# Interface mutations in a nanobody modelled against a Planosporangium Nudix protein

The target was a Nudix hydrolase domain-containing protein from Planosporangium. Its site comprised a helix bearing glutamates and arginines, several strands, and the surrounding loops.

Target sequence: MSSAALRLASVLLVNQDGAILLQLREPDARMDPDRWGLPGGHVEPGEDPAVAAQRELREETGLRARGDLSLFLHENFPSRLTPGMRIDWHVYCGATLARQEDVVLGEGAALRFFAPAEALELPLASGVDRVVPTFLISEEYRALTAA

Starting nanobody (VHH) sequence: QVQLVESGGGLVQPGGSLRLSCAASGSISKIYAMGWYRQAPGKQRELVAHINRRDFTHYADSVKGRFTISRDNAKNTVYLQMNSLKPEDTAVYYCNERRSRGSGGSGGEDERDESWGQGTQVTVSS

Structure prediction before any mutation:
Amino acid sequence: MSSAALRLASVLLVNQDGAILLQLREPDARMDPDRWGLPGGHVEPGEDPAVAAQRELREETGLRARGDLSLFLHENFPSRLTPGMRIDWHVYCGATLARQEDVVLGEGAALRFFAPAEALELPLASGVDRVVPTFLISEEYRALTAA
Amino acid sequence: QVQLVESGGGLVQPGGSLRLSCAASGSISKIYAMGWYRQAPGKQRELVAHINRRDFTHYADSVKGRFTISRDNAKNTVYLQMNSLKPEDTAVYYCNERRSRGSGGSGGEDERDESWGQGTQVTVSS
């Protein structure tokens, strides 16, 4: 019997230059204001997390991954906002043919592609500050940039 | 803060059509997306269709090609046109709006600011 869990899906989207898409959180966000996170959001009841990841990516950025998204990381941890609630976090990765000018800001203060060196110097949101550095040295990242 | 008023439900024969409406009022300037969920007896509430402020739409696989979501910004109203209705479409349909700022990352658990309508019954029966 599992505890209550909030299911989240996020996307590490890599463009043809090897840059990753990051989303600046708004200054009035309750968690991690003015920090860079990943596009994503809640997985709806009955929805597959991979489908949710692609849906949220499209809704928030106007972009799609080329082909299917691949699961990069799946973690479960306690919610910071809701005592007794757990977060079930799915992080997907994929490539895009989209360029910066194709981005449509749907949510957040900004959306930008960052080269790896630039991304690592940003004030990254909690969790993302571990995931992004891990991803940038991963086999998954190398595979996406080799294609 | 945001009130949602649904209308247009009812009883219809299989193959028939209905058009649901959801009018939003109150603090509507920050609405990011609106949509429809449904819940049949004994089942989880499921997403049916969603439209965001840039007119991007999403549909559940079970309704693609039969249902169409649209928005009238002047009236702050979202519509769900339901064609070729089937008995399995029988449910209470709820309008939802989302103003959530949170997304992505482990910090993406931001408050999901949203409101729900009261629900409107759709019954598809011969």
């Amino acid at each position: 019997m599992s505890s209550a869990a909030l299911r989240l899906a996020s996307v590490l989207l890599v463009n043809q230059d090897g840059a990753i898409l990051l989303q600046l959180r708004e200054p009035d966000a309750r968690m991690d204001p003015d920090r860079w996170g990943l596009p994503g959001g809640h997985v709806e009841p009955g929805e597959d997390p991979a489908v949710a990841a692609q849906r949220e990516l499209r809704e928030e950025t106007g972009l799609r991954a080329r082909g299917d998204l691949s699961l990069f990381l799946h973690e479960n941890f306690p919610s910071r906002l809701t005592p007794g609630m757990r977060i079930d976090w799915h992080v997907y990765c994929g490539a895009t043919l989209a360029r910066q000018e194709d981005v449509v800001l749907g949510e957040g203060a900004a959306l930008r592609f960052f080269a790896p060196a630039e991304a690592l110097e940003l004030p990254l949101a909690s969790g993302v500050d571990r995931v992004v550095p891990t991803f940038l040295i991963s086999e998954e990242y190398r595979a996406l940039t080799a294609a | 803060q945001v009130q949602l008023v649904e209308s247009g439900g009812g009883l219809v024969q299989p193959g028939g059509s209905l058009r649901l409406s959801c009018a939003a009022s109150g603090s509507i300037s920050k609405i990011y997306a609106m949509g429809w969920y449904r819940q049949a007896p004994g089942k989880q509430r499921e997403l049916v269709a969603h439209i965001n402020r840039r007119d991007f739409t999403h549909y559940a696989d079970s309704v693609k090609g039969r249902f169409t979501i649209s928005r009238d910004n002047a009236k702050n109203t979202v519509y769900l046109q339901m064609n070729s209705l089937k008995p399995e479409d029988t449910a209470v349909y709820y309008c939802n709006e989302r103003r959530s700022r949170g997304s992505g990352g482990s910090g993406g658990e931001d408050e999901r600011d949203e409101s729900w309508g009261q629900g409107t019954q759709v019954t598809v029966s011969s």

All binding outcomes rested on computed assessments of predicted structures, and nothing was measured. Each variant was made from the best design at that point, called the template. Numbering is sequential along each chain and follows no antibody scheme. Target residues are marked as such; all others belong to the nanobody.

## 1. R54→A and F56→Y

Of the template and the variant carrying R54→A and F56→Y, the better predicted binder was the template. In its CDR2, R54 had rested against target V104 and hydrogen-bonded to the backbone of target L105, while F56 lay against target R58, E59 and G62. The variant could not be placed reliably, and the effects of the two mutations could not be separated.

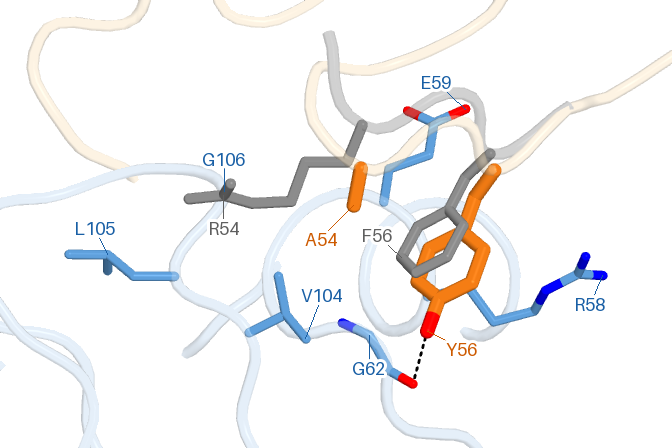
R54→A and F56→Y, with old side chains in gray, new ones in orange, and target residues including R58, E59, V104 and L105 in blue. Dashes in these pictures mark polar contacts in a single prediction; only those that persist from model to model count as bonds in the text.

## 2. G102→S and R112→E

The variant with G102→S and R112→E was dropped, being predicted to bind worse. In CDR3, G102 had only grazed the target, whereas R112 had contacted target H42 and formed a salt bridge with target E44. Reversing that charge may have caused repulsion, but the variant gave no dependable binding geometry, and the lost glycine could also have mattered.

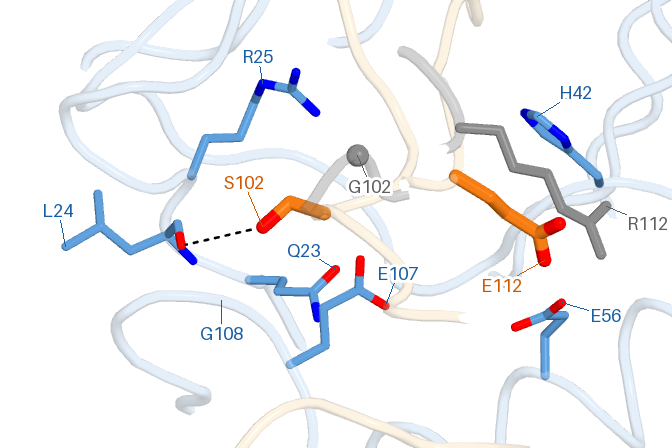
G102→S and R112→E, shown with target R25, H42, E56 and E107.

## 3. S103→G

After S103→G, predicted affinity held, and the template was retained. This CDR3 serine had hydrogen-bonded to target Q23 and E60 and, through its backbone, to target R25. Glycine made only marginal contacts, suggesting that those bonds offered little net benefit, as can happen when polar groups give up water to pair.

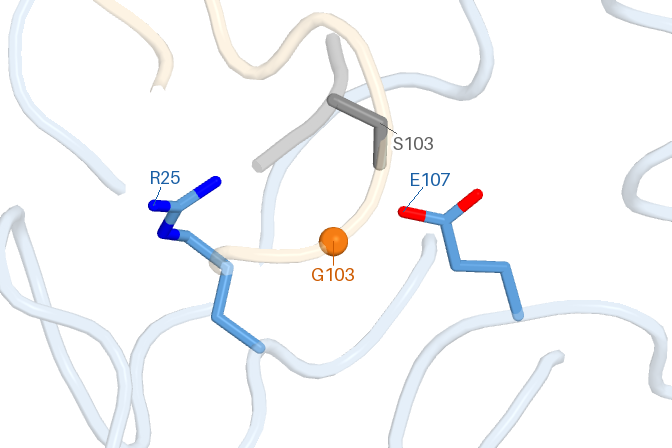
S103→G near target R25 and E107, with the old binder superposed on the new pose.

## 4. R54→S and G107→L

Between the template and the variant with R54→S and G107→L, the prediction favored the template. R54 had engaged target V104 and L105, and G107 in CDR3 had bonded backbone to backbone with target S126. Either shortening the arginine or crowding the glycine position could have been responsible, since the variant's placement was too uncertain to interpret.

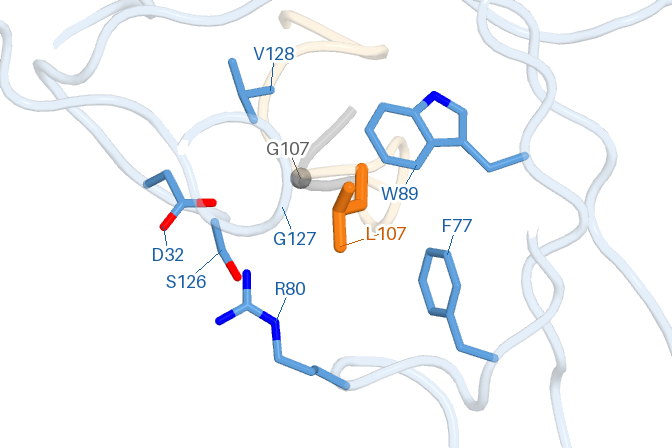
G107→L among target F77, W89, S126 and V128.

## 5. S106→N and R112→H

The variant with S106→N and R112→H was discarded as a weaker predicted binder. S106 in CDR3 had lightly brushed target F77, R80, S126 and V128, and R112 had paired with target E44. No reliable complex emerged. Both R112 replacements thus accompanied a decline, consistent with a useful positive charge, although neither was tested alone.

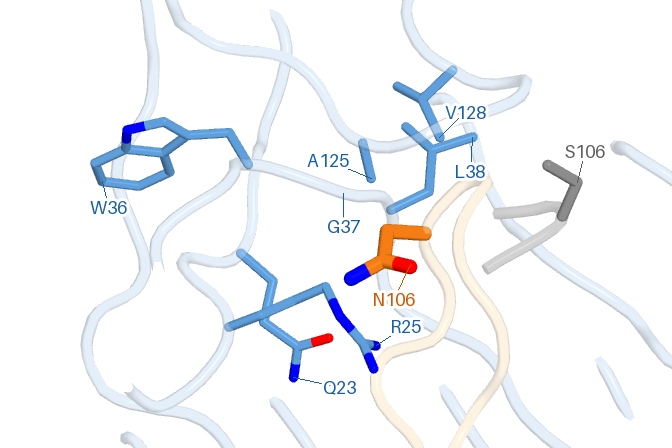
S106→N near target R25, G37 and V128, with the variant superposed on the template's pose.

## 6. R101→H

With R101→H, modelled affinity stayed about level, and the mutation was not adopted. The salt bridges from this CDR3 residue to target E26 and D28 gave way to glancing contacts, and backbone bonds from G107 and S103 disappeared. Meanwhile, S106 gained a hydrogen bond to target R25 and packing against target G37, which may have compensated.

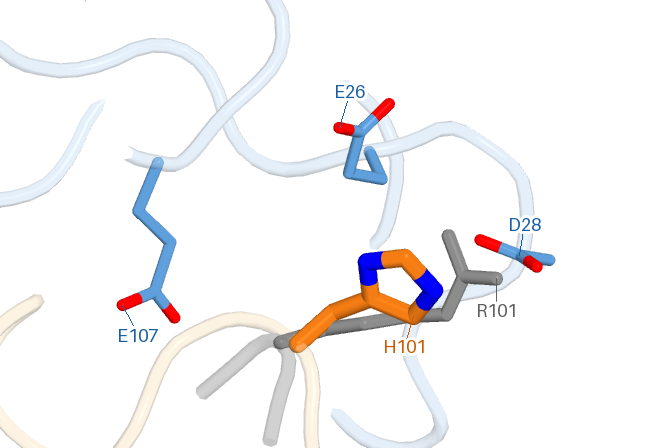
R101→H beside target E26, D28 and E107.

## 7. G105→Y

Of the template and the G105→Y variant, neither was the better predicted binder, so glycine stayed. Its backbone had hydrogen-bonded to target S10; tyrosine instead lay against target R25 and made a main-chain bond with target L38. This CDR3 position apparently accommodated a ring by exchanging contacts of similar value.

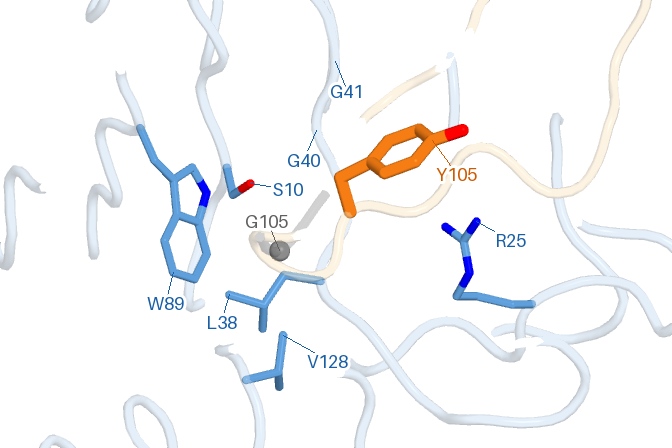
G105→Y with target S10, R25, L38 and W89.

## 8. A33→R

The A33→R variant was predicted to bind better and was kept as the template. Alanine in CDR1 had made no persistent contact, whereas arginine formed salt bridges with target E56 and E59. Reaching these helical glutamates presumably outweighed repulsion from nearby target R55. Elsewhere, R53 paired with target E107, R98 paired with target E44, and Y32 moved its hydrogen bond to target E60.

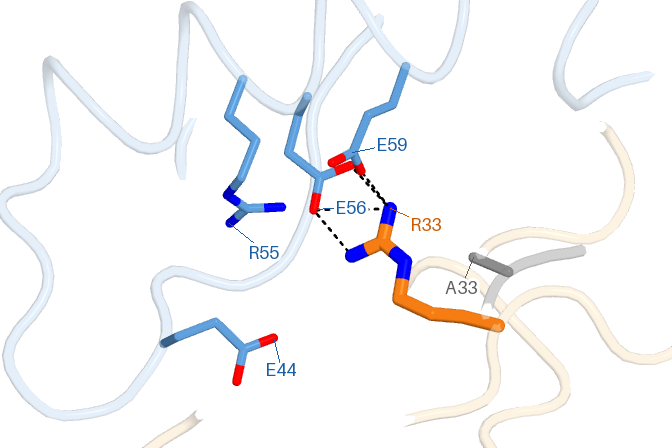
A33→R with target E44, R55, E56 and E59.

## 9. R98→N and S100→I

As a result of R98→N and S100→I, predicted affinity decreased. R98 in CDR3 had contacted target H42 and bridged to target E44, but the shorter, neutral asparagine found no stable partner. Position 100 remained peripheral, and the nanobody shifted on the target. The lost charge pair was a plausible cause, though isoleucine could have contributed.

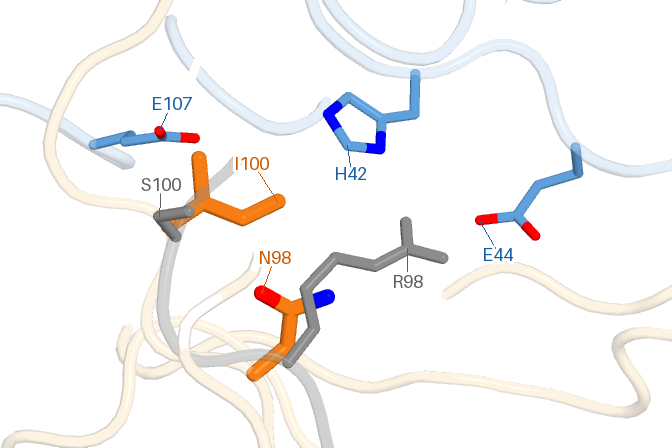
R98→N and S100→I near target H42, E44 and E107.

## 10. F56→W

Compared with the F56→W variant, the template was the better predicted binder. Phenylalanine had rested on target E59, and tryptophan extended this coverage to target R58, T61, G62 and V104. However, Y32 lost its hydrogen bond to target E60, and R53 its salt bridge to target E107. The larger ring may have gained surface at the expense of neighboring polar interactions.

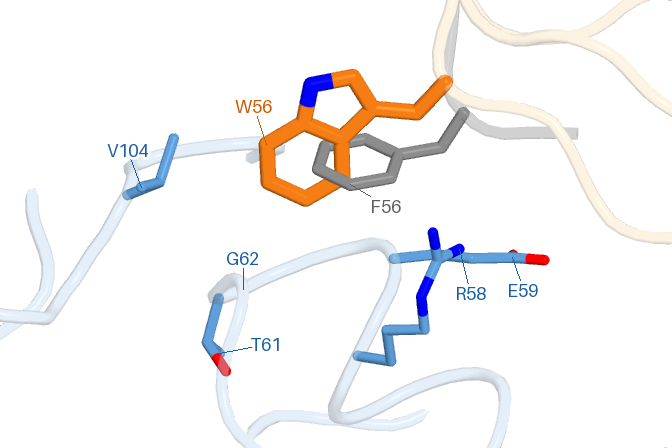
F56→W with target R58, E59, T61, G62 and V104.

## 11. H58→W and E109→D

The variant with H58→W and E109→D was carried forward for its better predicted binding. Tryptophan in CDR2 lay against target R55, as histidine had, offering a broader face for a possible cation–π interaction. In CDR3, E109 had packed against target I87, while the shorter aspartate only skimmed the surface. Framework Q44 gained contact with target P45, H50 with target E59, and N52 with the backbone of target G106. Neither mutation could be credited individually.

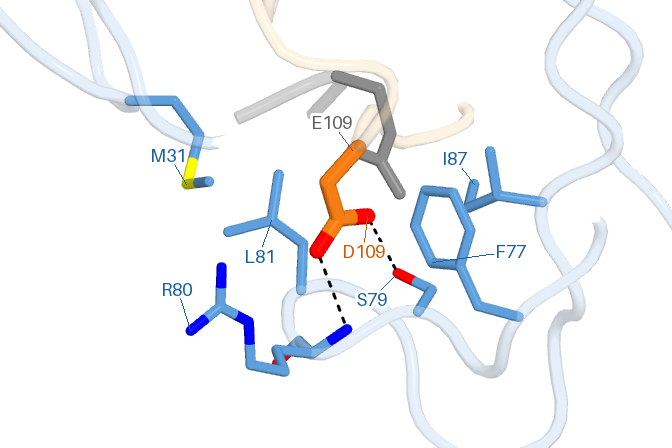
E109→D near target M31, L81 and I87, with the old binder overlaid on the new pose.

## 12. R54→N

As a result of R54→N, computed affinity fell sharply. In this template, R54 formed a salt bridge with target E26, lay along target L105 and G106, and hydrogen-bonded to the backbone of target G106 and G108. Asparagine instead engaged target V104 and L105, and the nanobody shifted, losing framework contacts with target E44 and P45. Arginine's reach and charge probably helped set the overall orientation.

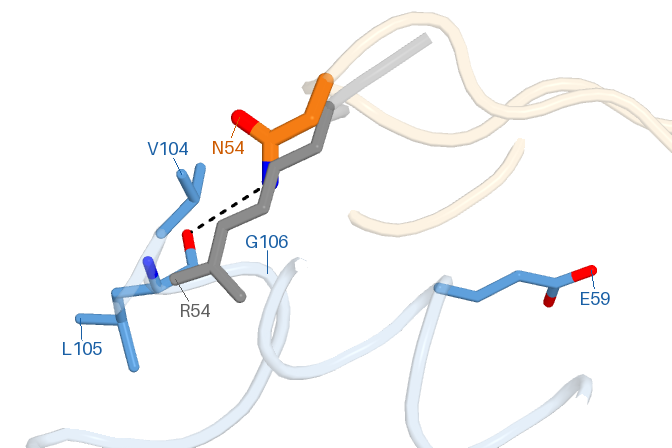
R54→N near target V104, L105 and G106, with the old binder superposed on the new pose.

## 13. S103→G and D110→Q

Of the template and the variant with S103→G and D110→Q, the variant was the better predicted binder and became the new template. G103 kept the backbone bond to target R25 and added one to target G40. Q110, also in CDR3, retained its backbone bond to target S79, packed against target M31, S79 and I87, and hydrogen-bonded to the backbone of target R80. Because S103→G alone had been neutral, the longer, uncharged glutamine was the likelier contributor, although that comparison used an earlier template.

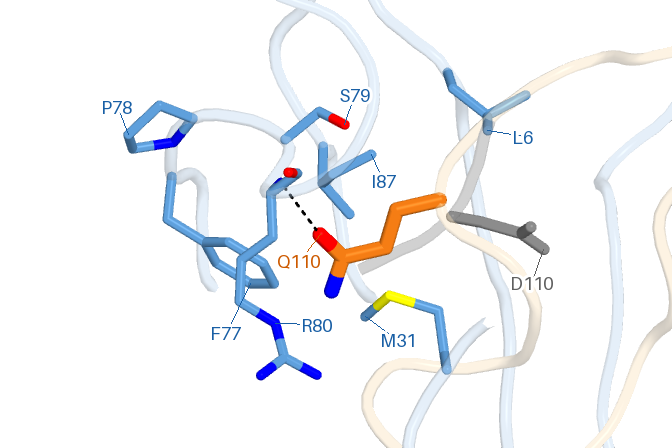
D110→Q among target M31, S79, R80 and I87.

## 14. R99→H

The R99→H variant was dropped, with far worse predicted binding. This CDR3 arginine had only grazed target R30, and histidine made no consistent contact. The contacts did not explain so large a loss.

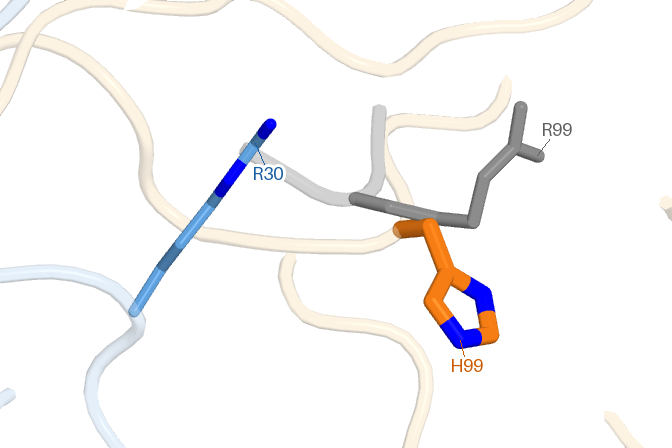
R99→H shown with target R30.

## 15. W58→Y

Following W58→Y, expected affinity held, and tryptophan was retained. Both rings rested against target R55, suggesting that either aromatic face suited that arginine.

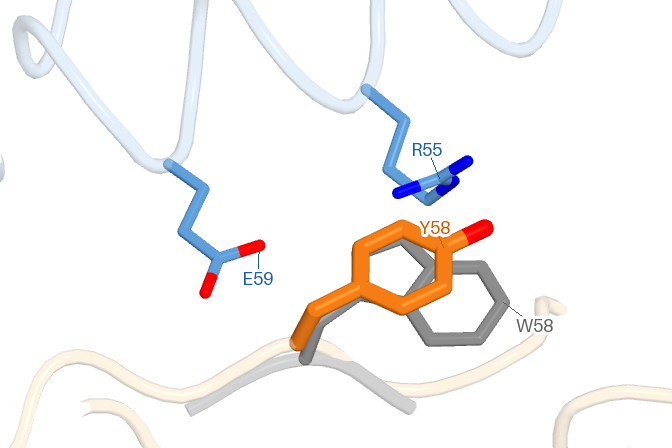
W58→Y beside target R55 and E59.

## 16. R54→N and R99→H

Against the variant combining R54→N and R99→H, the template was by far the better predicted binder. N54 again contacted target V104 and L105 without bridging to target E26, and H99 found no lasting partner. The nanobody moved, and R53 also lost its salt bridge to target E26. Each mutation had been strongly unfavorable alone, and neither rescued the other.

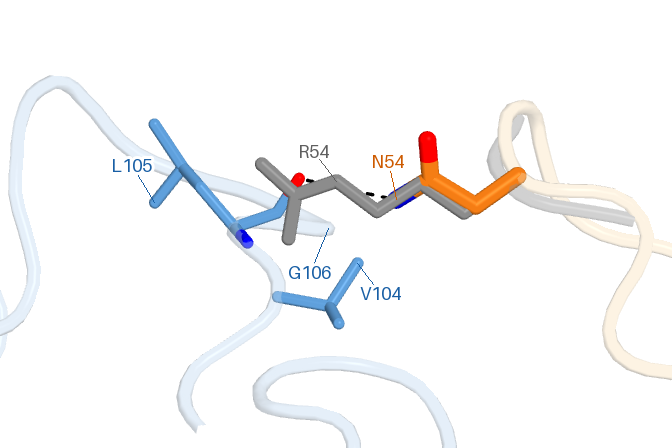
R54→N with target V104, L105 and G106, the old binder overlaid on the new pose.

## 17. S100→F

The S100→F variant was rejected as a much weaker predicted binder. Serine had scarcely contacted target H42, whereas phenylalanine leaned on target R30. Neighboring R101 exchanged its salt bridges with target E26 and D28 for pairing with target E60, and G103 lost its bond to target G40. Bulk here may have distorted CDR3, an interpretation also compatible with the variant containing S100→I.

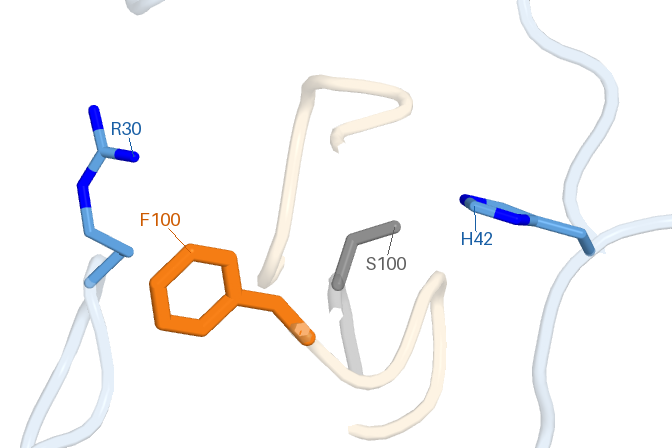
S100→F with target R30 and H42.

## 18. R54→Y

As a result of R54→Y, predicted affinity decreased greatly. Tyrosine hydrogen-bonded to target E26 and lay against target E107, but did not reproduce arginine's salt bridge or its bond to the backbone of target G108. Y32 lost its bond to target E60, and Q44 its contacts with target P45 and G46. A large polar side chain without the positive charge appeared insufficient.

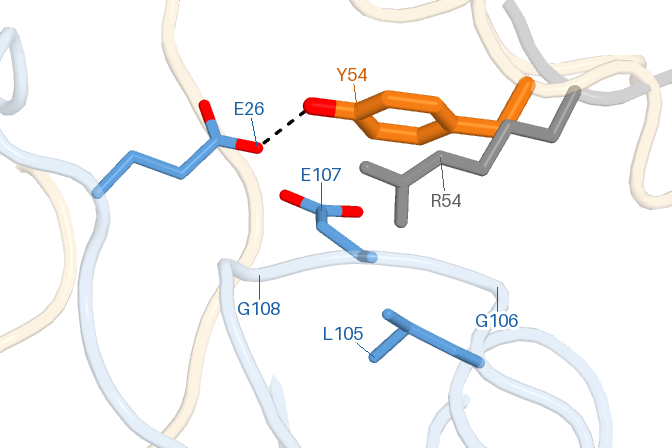
R54→Y among target E26, L105, G106, E107 and G108.

## Final design and preferences of the site

The best design was variant 13, carrying A33→R, H58→W, S103→G, E109→D and D110→Q. It was predicted to bind far better than the starting nanobody, with moderate confidence in the modelled interface.

Final sequence: QVQLVESGGGLVQPGGSLRLSCAASGSISKIYRMGWYRQAPGKQRELVAHINRRDFTWYADSVKGRFTISRDNAKNTVYLQMNSLKPEDTAVYYCNERRSRGGGGSGGDQERDESWGQGTQVTVSS

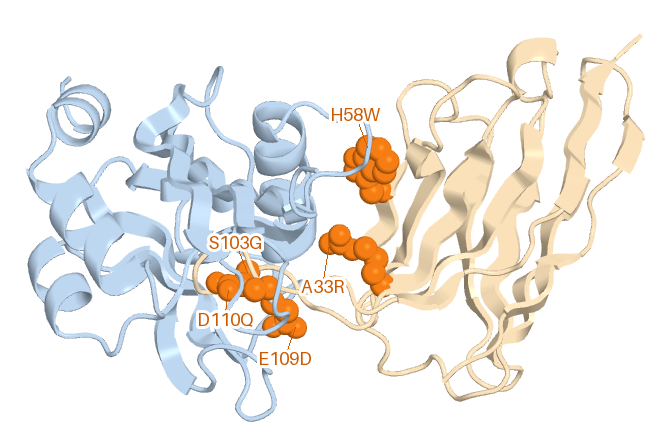
The final complex, with the target in pale blue, the nanobody in pale orange, and side chains differing from the start as orange spheres.

The predictions favored long, positive side chains facing the target's acidic patches. The clearest cases were R33, opposite target E56 and E59, and R54, spanning target E26 and the target loop from L105 to G108. R53 and R98 made further salt bridges, though their contributions were not isolated. Arginine was also strongly preferred to histidine at position 99, for reasons the contacts did not reveal.

Elsewhere, the models favored tryptophan or tyrosine at position 58 against target R55 and, less certainly, glutamine at 110 against target M31 and I87. G103 and G104 met the target through their backbones, while positions 101, 103 and 105 each tolerated a substitution.

The changes to avoid, according to the predictions, were replacing R54, introducing histidine at 99, adding bulk at 100 and enlarging F56. Replacing R98 or R112 also appeared unfavorable, although that evidence came only from paired mutations.